A glutamate on a helix, hydrogen-bonded by two adjacent CDR2 residues of the starting nanobody, was the most distinctive residue of the site. The target was a three-helix bundle dimerization domain-containing protein from Amycolatopsis. All structures and changes in binding reported here were predicted, not measured.

Target sequence: MTDAHTIGDISSGQLEGRLAALTDRLARSYPAVPPDTVIRLVLNESGRFTYARVRSFVHILVERAARKQLDQRLTRS

Starting nanobody: QVQLVESGGALVQPGGSLRLSCAASGFTISGKILRWYRQAPGKEREWVAGMLGSRNLTSYEDSVKGRFTISRDDARNTVYLQMNSLKPEDTAVYYCNVDSDRSYWGQGTQVTVSS

Here is the predicted structure of the unmutated complex.
């Protein structure tokens, strides 16, 4: 996971692409949730990490937060 | 020198329209995460709109959906927010954010919607 080298590196230079791929994964995992809601969560949650010094894990943290919210949306009433 | 500069904020009547611009210099906006935020007096800053440009994925805060449109012009290295059907509740300082391996913020531009 932390093995990085110049080519094929890493979320800081590719964060946008990783977040776009995350929206695809979340849409498949939560088919009852409107796709726009998934995109909104990813864009908004990723904004919480704009000051994070280590950028390579942002997409992992965003996925964790988004899944927690999506799970709560589907299981709470 | 690295800079984001918002412009286009103005005083406008309810129902009016404005287009905000966010010009980047010293780096390119292509392939980056683009966001707009706003902050009204006495309130916390809130996310308004965002774009994942690699797939033209956009989304909006519920209260602006259908009225605001985020876009970009890579040739001009500029992010836009088209704001239509403006309401007094849209009054705020609007901030542009461009995010990737570094995150950059503009200074803000004031939008005031008042009759």
């Amino acid at each position: 996971m932390t093995d990085a080298h110049t080519i094929g590196d890493i979320s800081s230079g590719q964060l946008e692409g990783r977040l776009a791929a995350l929206t695809d994964r979340l849409a498949r995992s939560y088919p009852a949730v409107p796709p726009d809601t998934v995109i909104r969560l990813v864009l908004n949650e990723s904004g919480r990490f704009t000051y994070a010094r280590v950028r390579s894990f942002v997409h992992i943290l965003v996925e964790r937060a988004a899944r927690k919210q999506l799970d709560q949306r589907l299981t709470r009433s | 020198q690295v800079q984001l500069v918002e412009s286009g904020g103005a005083l406008v009547q309810p129902g009016g329209s404005l287009r905000l611009s966010c010009a980047a210099s010293g780096f390119t906006i292509s392939g980056k995460i683009l966001r707009w935020y706003r902050q009204a007096p006495g309130k916390e800053r809130e996310w308004v709109a965002g774009m994942l440009g690699s797939r033209n994925l956009t989304s909006y805060e519920d209260s602006v959906k259908g009225r605001f449109t985020i876009s970009r012009d890579d040739a001009r290295n500029t992010v836009y927010l088209q704001m239509n059907s403006l309401k007094p509740e849209d009054t705020a300082v609007y901030y542009c954010n461009v995010d990737s391996d570094r995150s950059y913020w503009g200074q803000g531009t004031q939008v005031t919607v008042s009759s």

Numbering runs sequentially along each chain, not by an antibody scheme. At the start, the binder's CDR2 lay against that glutamate, target E16, and reached to target D36 and R40. Binder R35 and W47 met the helix carrying target L43, while CDR3 faced target T50 and R55. All substitutions were made in the binder.

The first variant combined I33V and T58S. In CDR1, I33 had packed against target L15, E16 and L19, while T58 in CDR2 had only grazed target D36, I39 and L43. The main finding was that the pair strengthened the predicted interaction, and it became the running best. V33 kept target L15 and E16 but lost L19, and S58 remained peripheral. These contacts did not explain the gain, and neither substitution could be credited alone.

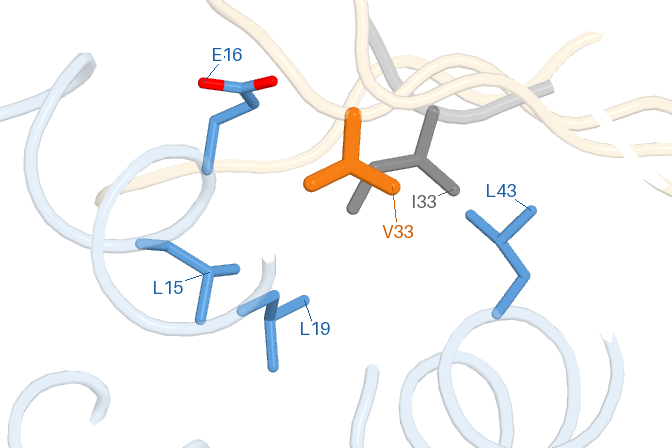
I33V beside target L15, E16, L19 and L43, with the old side chain gray, the new one orange and target residues blue. In every panel, a dashed line is a polar contact in that particular model; the text goes by what most predictions agree on, which may be fewer bonds.

L52M and S59D both altered CDR2. L52 had rested on target E16, L19, A20 and L43, and S59 had hydrogen-bonded to target D36 while touching I39 and R40. Of the two designs, the running best was by far the better predicted binder. M52 kept the same partners, but D59 lost the hydrogen bond and placed its negative charge near target D36. Repulsion there was a plausible cause, evidently not offset by a new hydrogen bond from binder W105 to target Y51.

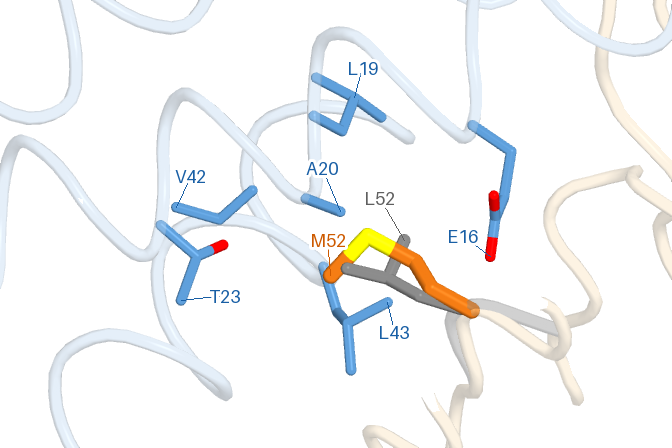
L52M among target E16, L19, A20 and L43.

In CDR1, G31S was paired with R35K. G31 had lain at the edge of target G13 and E16, whereas R35 had hydrogen-bonded to target S46 and the L43 backbone and packed against S46 and G47. Under these substitutions, predicted affinity moved downward. S31 stayed marginal, and K35 retained only the bond to target S46. Lysine probably could not replace the broad guanidinium group, which can bond to several partners while packing flat.

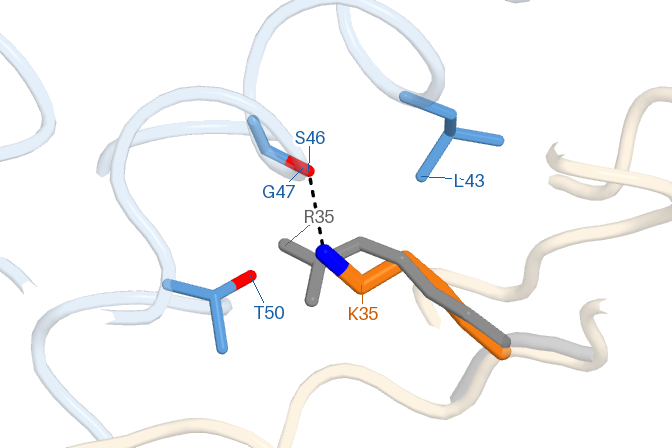
R35K beside target L43, S46, G47 and T50.

Another variant carried S58L and S100N. S58 had made little contact, and S100 in CDR3 had bonded through its backbone to target R55. The pair left the predicted interaction essentially alone and was not kept. L58 stayed peripheral, and N100 bonded to the backbone of target L15 instead. Binder L57 gained contact with target A20, while binder R55 lost its salt bridge to target D24, so gains and losses may have cancelled.

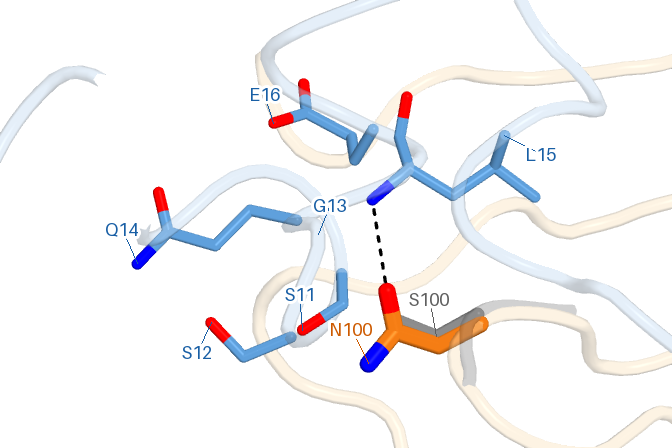
S100N beside the target stretch from S11 to E16.

D99S replaced the CDR3 aspartate that had formed a salt bridge with target R55. Between this variant and the running best, the prediction strongly favored the running best. S99 only brushed target T50, and binder V33 and R35 lost packing, although binder S59 gained hydrogen bonds to the target backbone. The charge pair probably anchored CDR3 in a way that a short, neutral side chain could not.

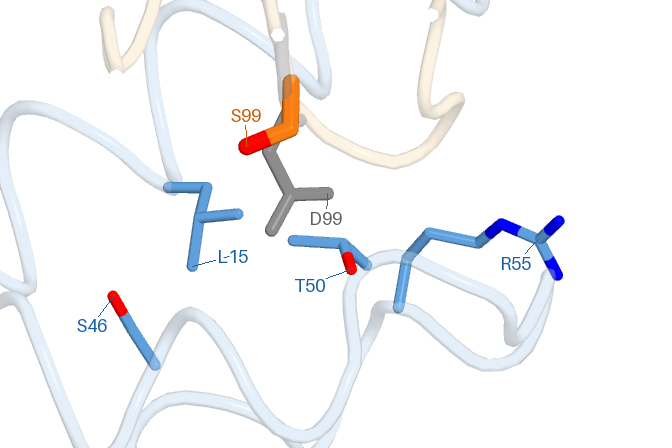
D99S with target L15, S46, T50 and R55.

R35L and G50Y were made together. R35 had supplied hydrogen bonds to target L43 and S46, and G50 in CDR2 had scarcely touched target L43. Computed affinity fell steeply, and the variant could not be placed reliably on the target. Leucine cannot make arginine's side-chain hydrogen bonds, and tyrosine may have crowded the target helix, but the two effects were not separated.

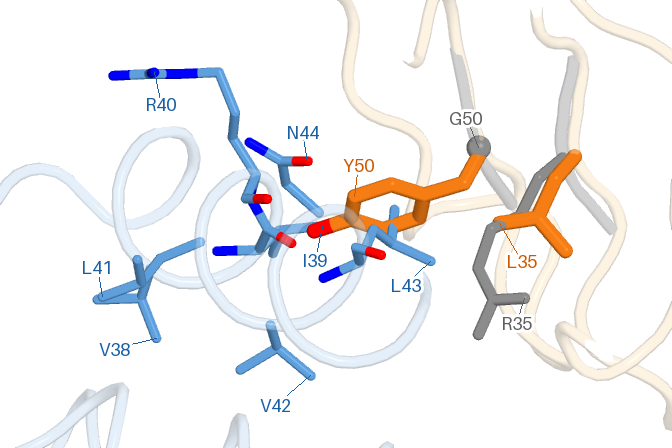
R35L and G50Y laid onto the earlier design's pose, beside target V38 to N44.

L52I came with S54D. L52 had packed against target E16, L19, A20 and L43, and S54 had bonded to target E16 through both backbone and side chain. These substitutions left the modelled interaction about as strong as before and were not carried forward. I52 kept all of leucine's partners and added target V42, while D54 barely reached target E16, as might be expected between like charges. The salt bridge from binder R55 to target D24 was also lost. Preserved hydrophobic packing may have mattered more than these polar contacts.

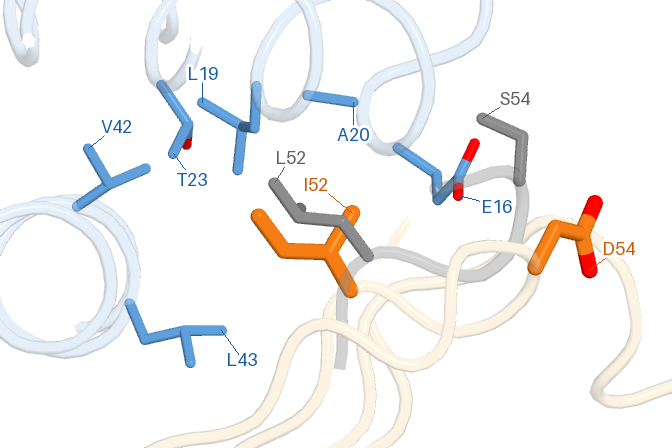
L52I and S54D near target E16, L19, A20, V42 and L43.

D99E lengthened the acidic partner of target R55 by one methylene. Of the variant and the running best, the latter was predicted to bind far better. E99 still formed the salt bridge and also packed against target L15 and T50, and binder S103 gained a hydrogen bond to target T50. However, binder S100 lost its backbone bond to target R55. Taken with D99S, this suggested that the position needed both the charge and the short reach of aspartate.

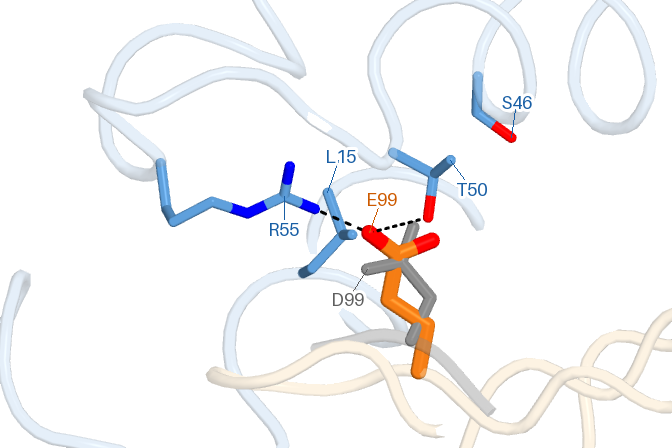
D99E with target L15, S46, T50 and R55.

V33N and S54Y changed a valine that had packed against target L15 and E16 and a serine that had bonded to target E16. Expected affinity moved downward. N33 made only glancing contacts, Y54 lay against target E16 and G17 without hydrogen bonds, and binder L52 shifted from target E16 and L19 toward T23 and I39. A polar amide probably suited the surface at target L15 poorly, though the bulky tyrosine may also have contributed.

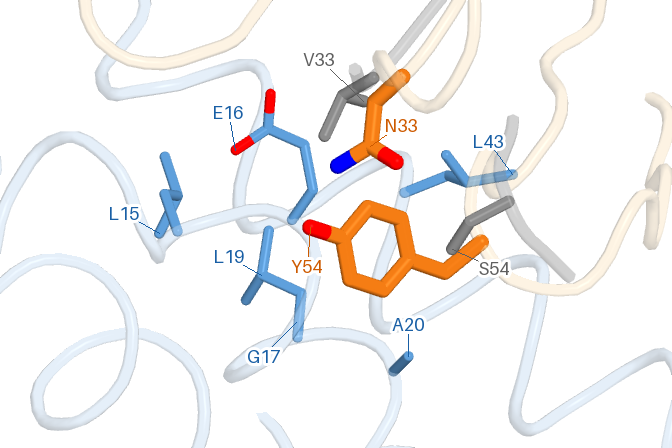
S54Y and V33N near target L15, E16, G17 and L19.

G50K and N97D put charges where G50 had grazed target L43 and N97, in CDR3, had grazed target T50. The pair greatly weakened the predicted interaction, and no dependable model of the complex emerged. A long, charged side chain may have fitted badly beside the hydrophobic target L43, but a cost from N97D could not be excluded.

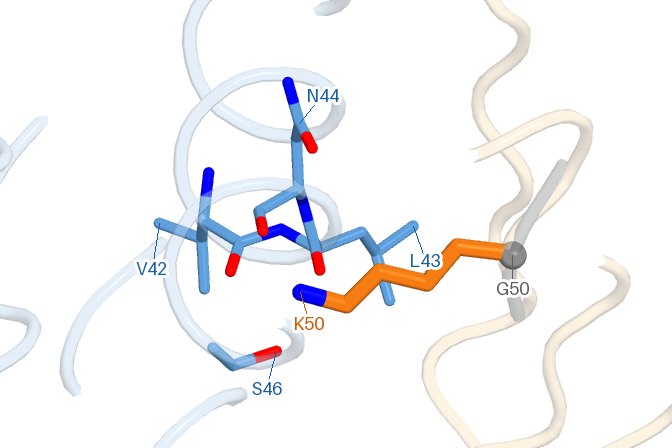
G50K laid onto the earlier design's pose, beside target V42, L43, N44 and S46.

R55H changed the binder's own R55, in CDR2, which had packed against target A20 and formed a salt bridge with target D24. Of the two designs, the better predicted binder was the variant, which became the running best. H55 gave up the salt bridge but kept target A20, and it packed against target E16 while bonding to it through backbone and side chain. The compact imidazole probably helped by concentrating the loop's contacts on that glutamate.

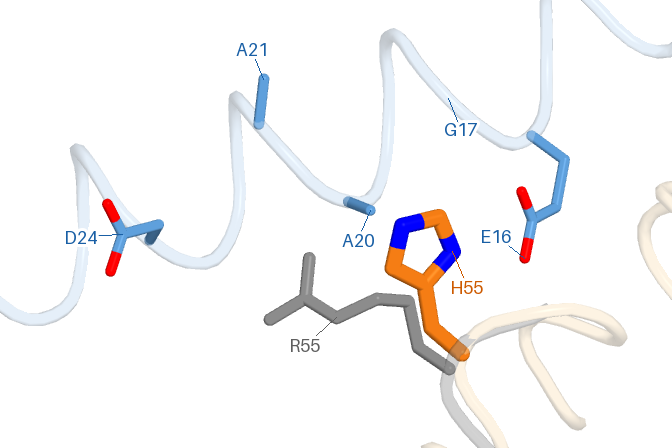
Binder R55H beside target E16, A20 and D24.

G50Y was then made alone, replacing the glycine that lay just within reach of target L43. Under this substitution, predicted affinity dropped sharply, and no bound arrangement could be assigned with confidence. Tyrosine was thus damaging even with binder R35 intact. Together with the lysine variant, this suggested that there was little room for a large side chain against the target helix.

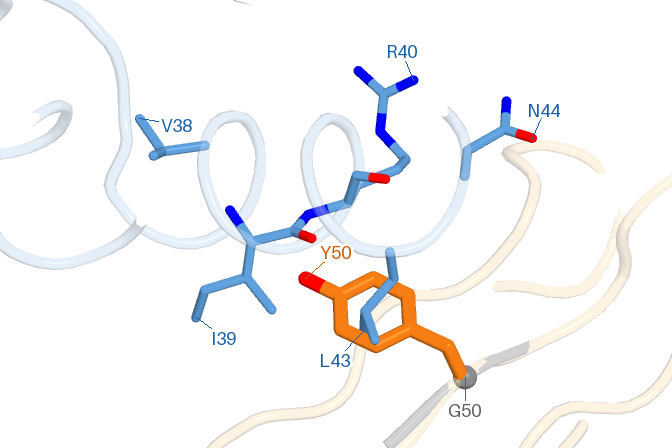
G50Y laid onto the earlier design's pose, beside target I39, R40, L43 and N44.

D101T removed a CDR3 charge that had made only slight contact with target D9 and R55 in the running best. The substitution weakened the modelled interaction. T101 was similarly marginal, skimming target G8, S11 and R55, so direct contacts did not account for the decline.

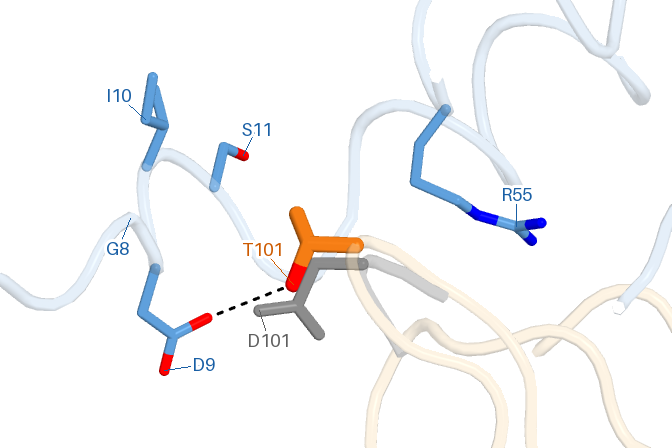
D101T near target G8, D9, S11 and R55.

D101E was combined with S103K, altering the same peripheral aspartate and a serine that had packed against target T50. In this comparison, the running best was much the stronger predicted binder. E101 gained a salt bridge to target R55, and K103 lay against target Y51. Elsewhere, binder V33 and H55 each lost a contact with target E16, and binder R35 lost target G47. The new CDR3 contacts may have pulled the binder out of register, though neither substitution was tested alone.

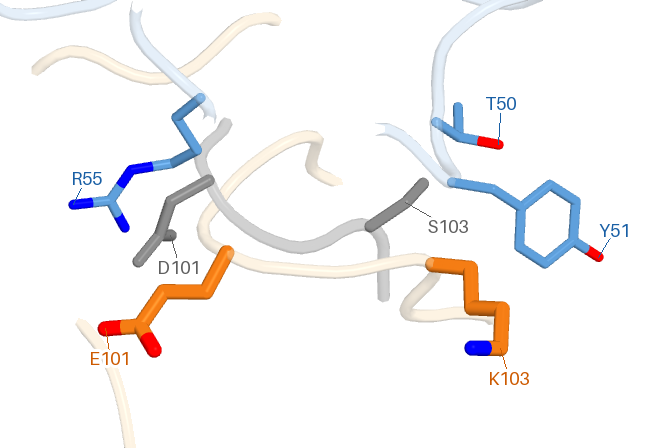
D101E and S103K near target T50, Y51 and R55, with the old binder laid onto the new pose.

S100V placed a branched, nonpolar side chain on the residue whose backbone had bonded to target R55. Computed affinity moved far downward. V100 kept that bond and added one to target S12, but contacts were lost between binder R35 and target S46, binder W105 and target T50, and the binder H55 backbone and target E16. Since asparagine had been tolerated alongside S58L, valine's shape or lack of polarity may have shifted the loop and the wider interface.

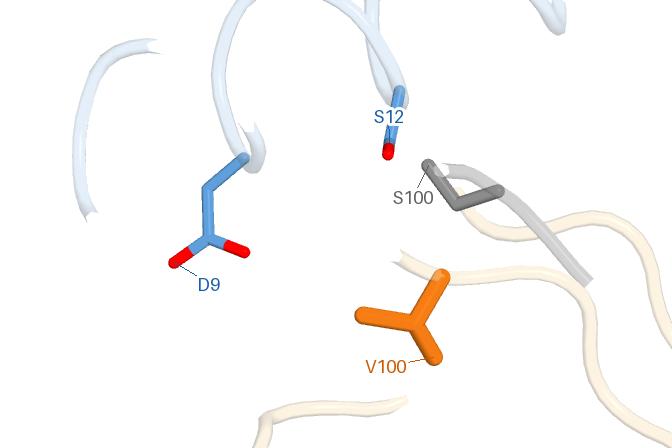
S100V near target D9 and S12, with the old binder laid onto the new pose.

L52H and S58A changed the leucine seated on target E16, L19, A20 and L43 and the serine at the fringe of target D36, I39 and L43. Together they severely weakened the predicted interaction. H52 lost target E16, and A58 lost its faint contact with target L43. A polar ring on a largely hydrophobic patch seemed the likelier cause, although it was not isolated.

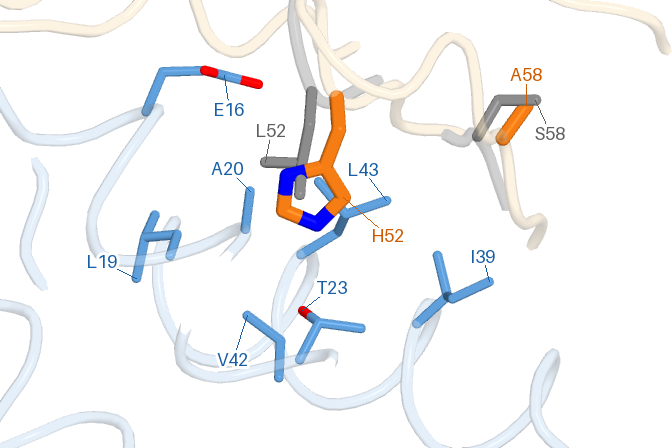
L52H and S58A among target E16, L19, A20, I39 and L43.

The best design overall carried I33V, T58S and R55H. It was predicted to bind better than the starting nanobody, and its interface was modelled with moderate confidence.

Final nanobody: QVQLVESGGALVQPGGSLRLSCAASGFTISGKVLRWYRQAPGKEREWVAGMLGSHNLSSYEDSVKGRFTISRDDARNTVYLQMNSLKPEDTAVYYCNVDSDRSYWGQGTQVTVSS

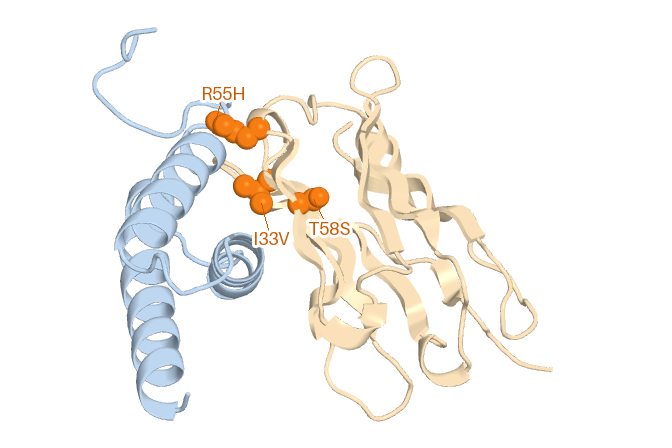
The final complex, with the target pale blue, the binder pale orange and side chains that differ from the start as orange spheres.

The predictions favored a binder that surrounded target E16 with hydrogen bonds from CDR2 positions 53 to 55, with histidine at 55. Aliphatic side chains suited the neighboring hydrophobic surface, with valine at binder position 33 and leucine, or possibly isoleucine, at 52. Along the target helix from D36 to G47, the favored design used arginine at 35, tryptophan at 47, glycine at 50 and a small, neutral hydrogen-bond donor at 59. Target R55 was best met by aspartate at binder position 99, followed by a small polar residue at 100 and aspartate at 101.

The predictions argued against bulk at binder position 50, a longer or neutral residue at 99, and valine at 100. Less directly, paired substitutions counted against replacing binder R35, placing polar groups at 33 or 52, or putting an acid at 59. A new local contact was generally not favored when it came at the expense of contacts across the rest of the site.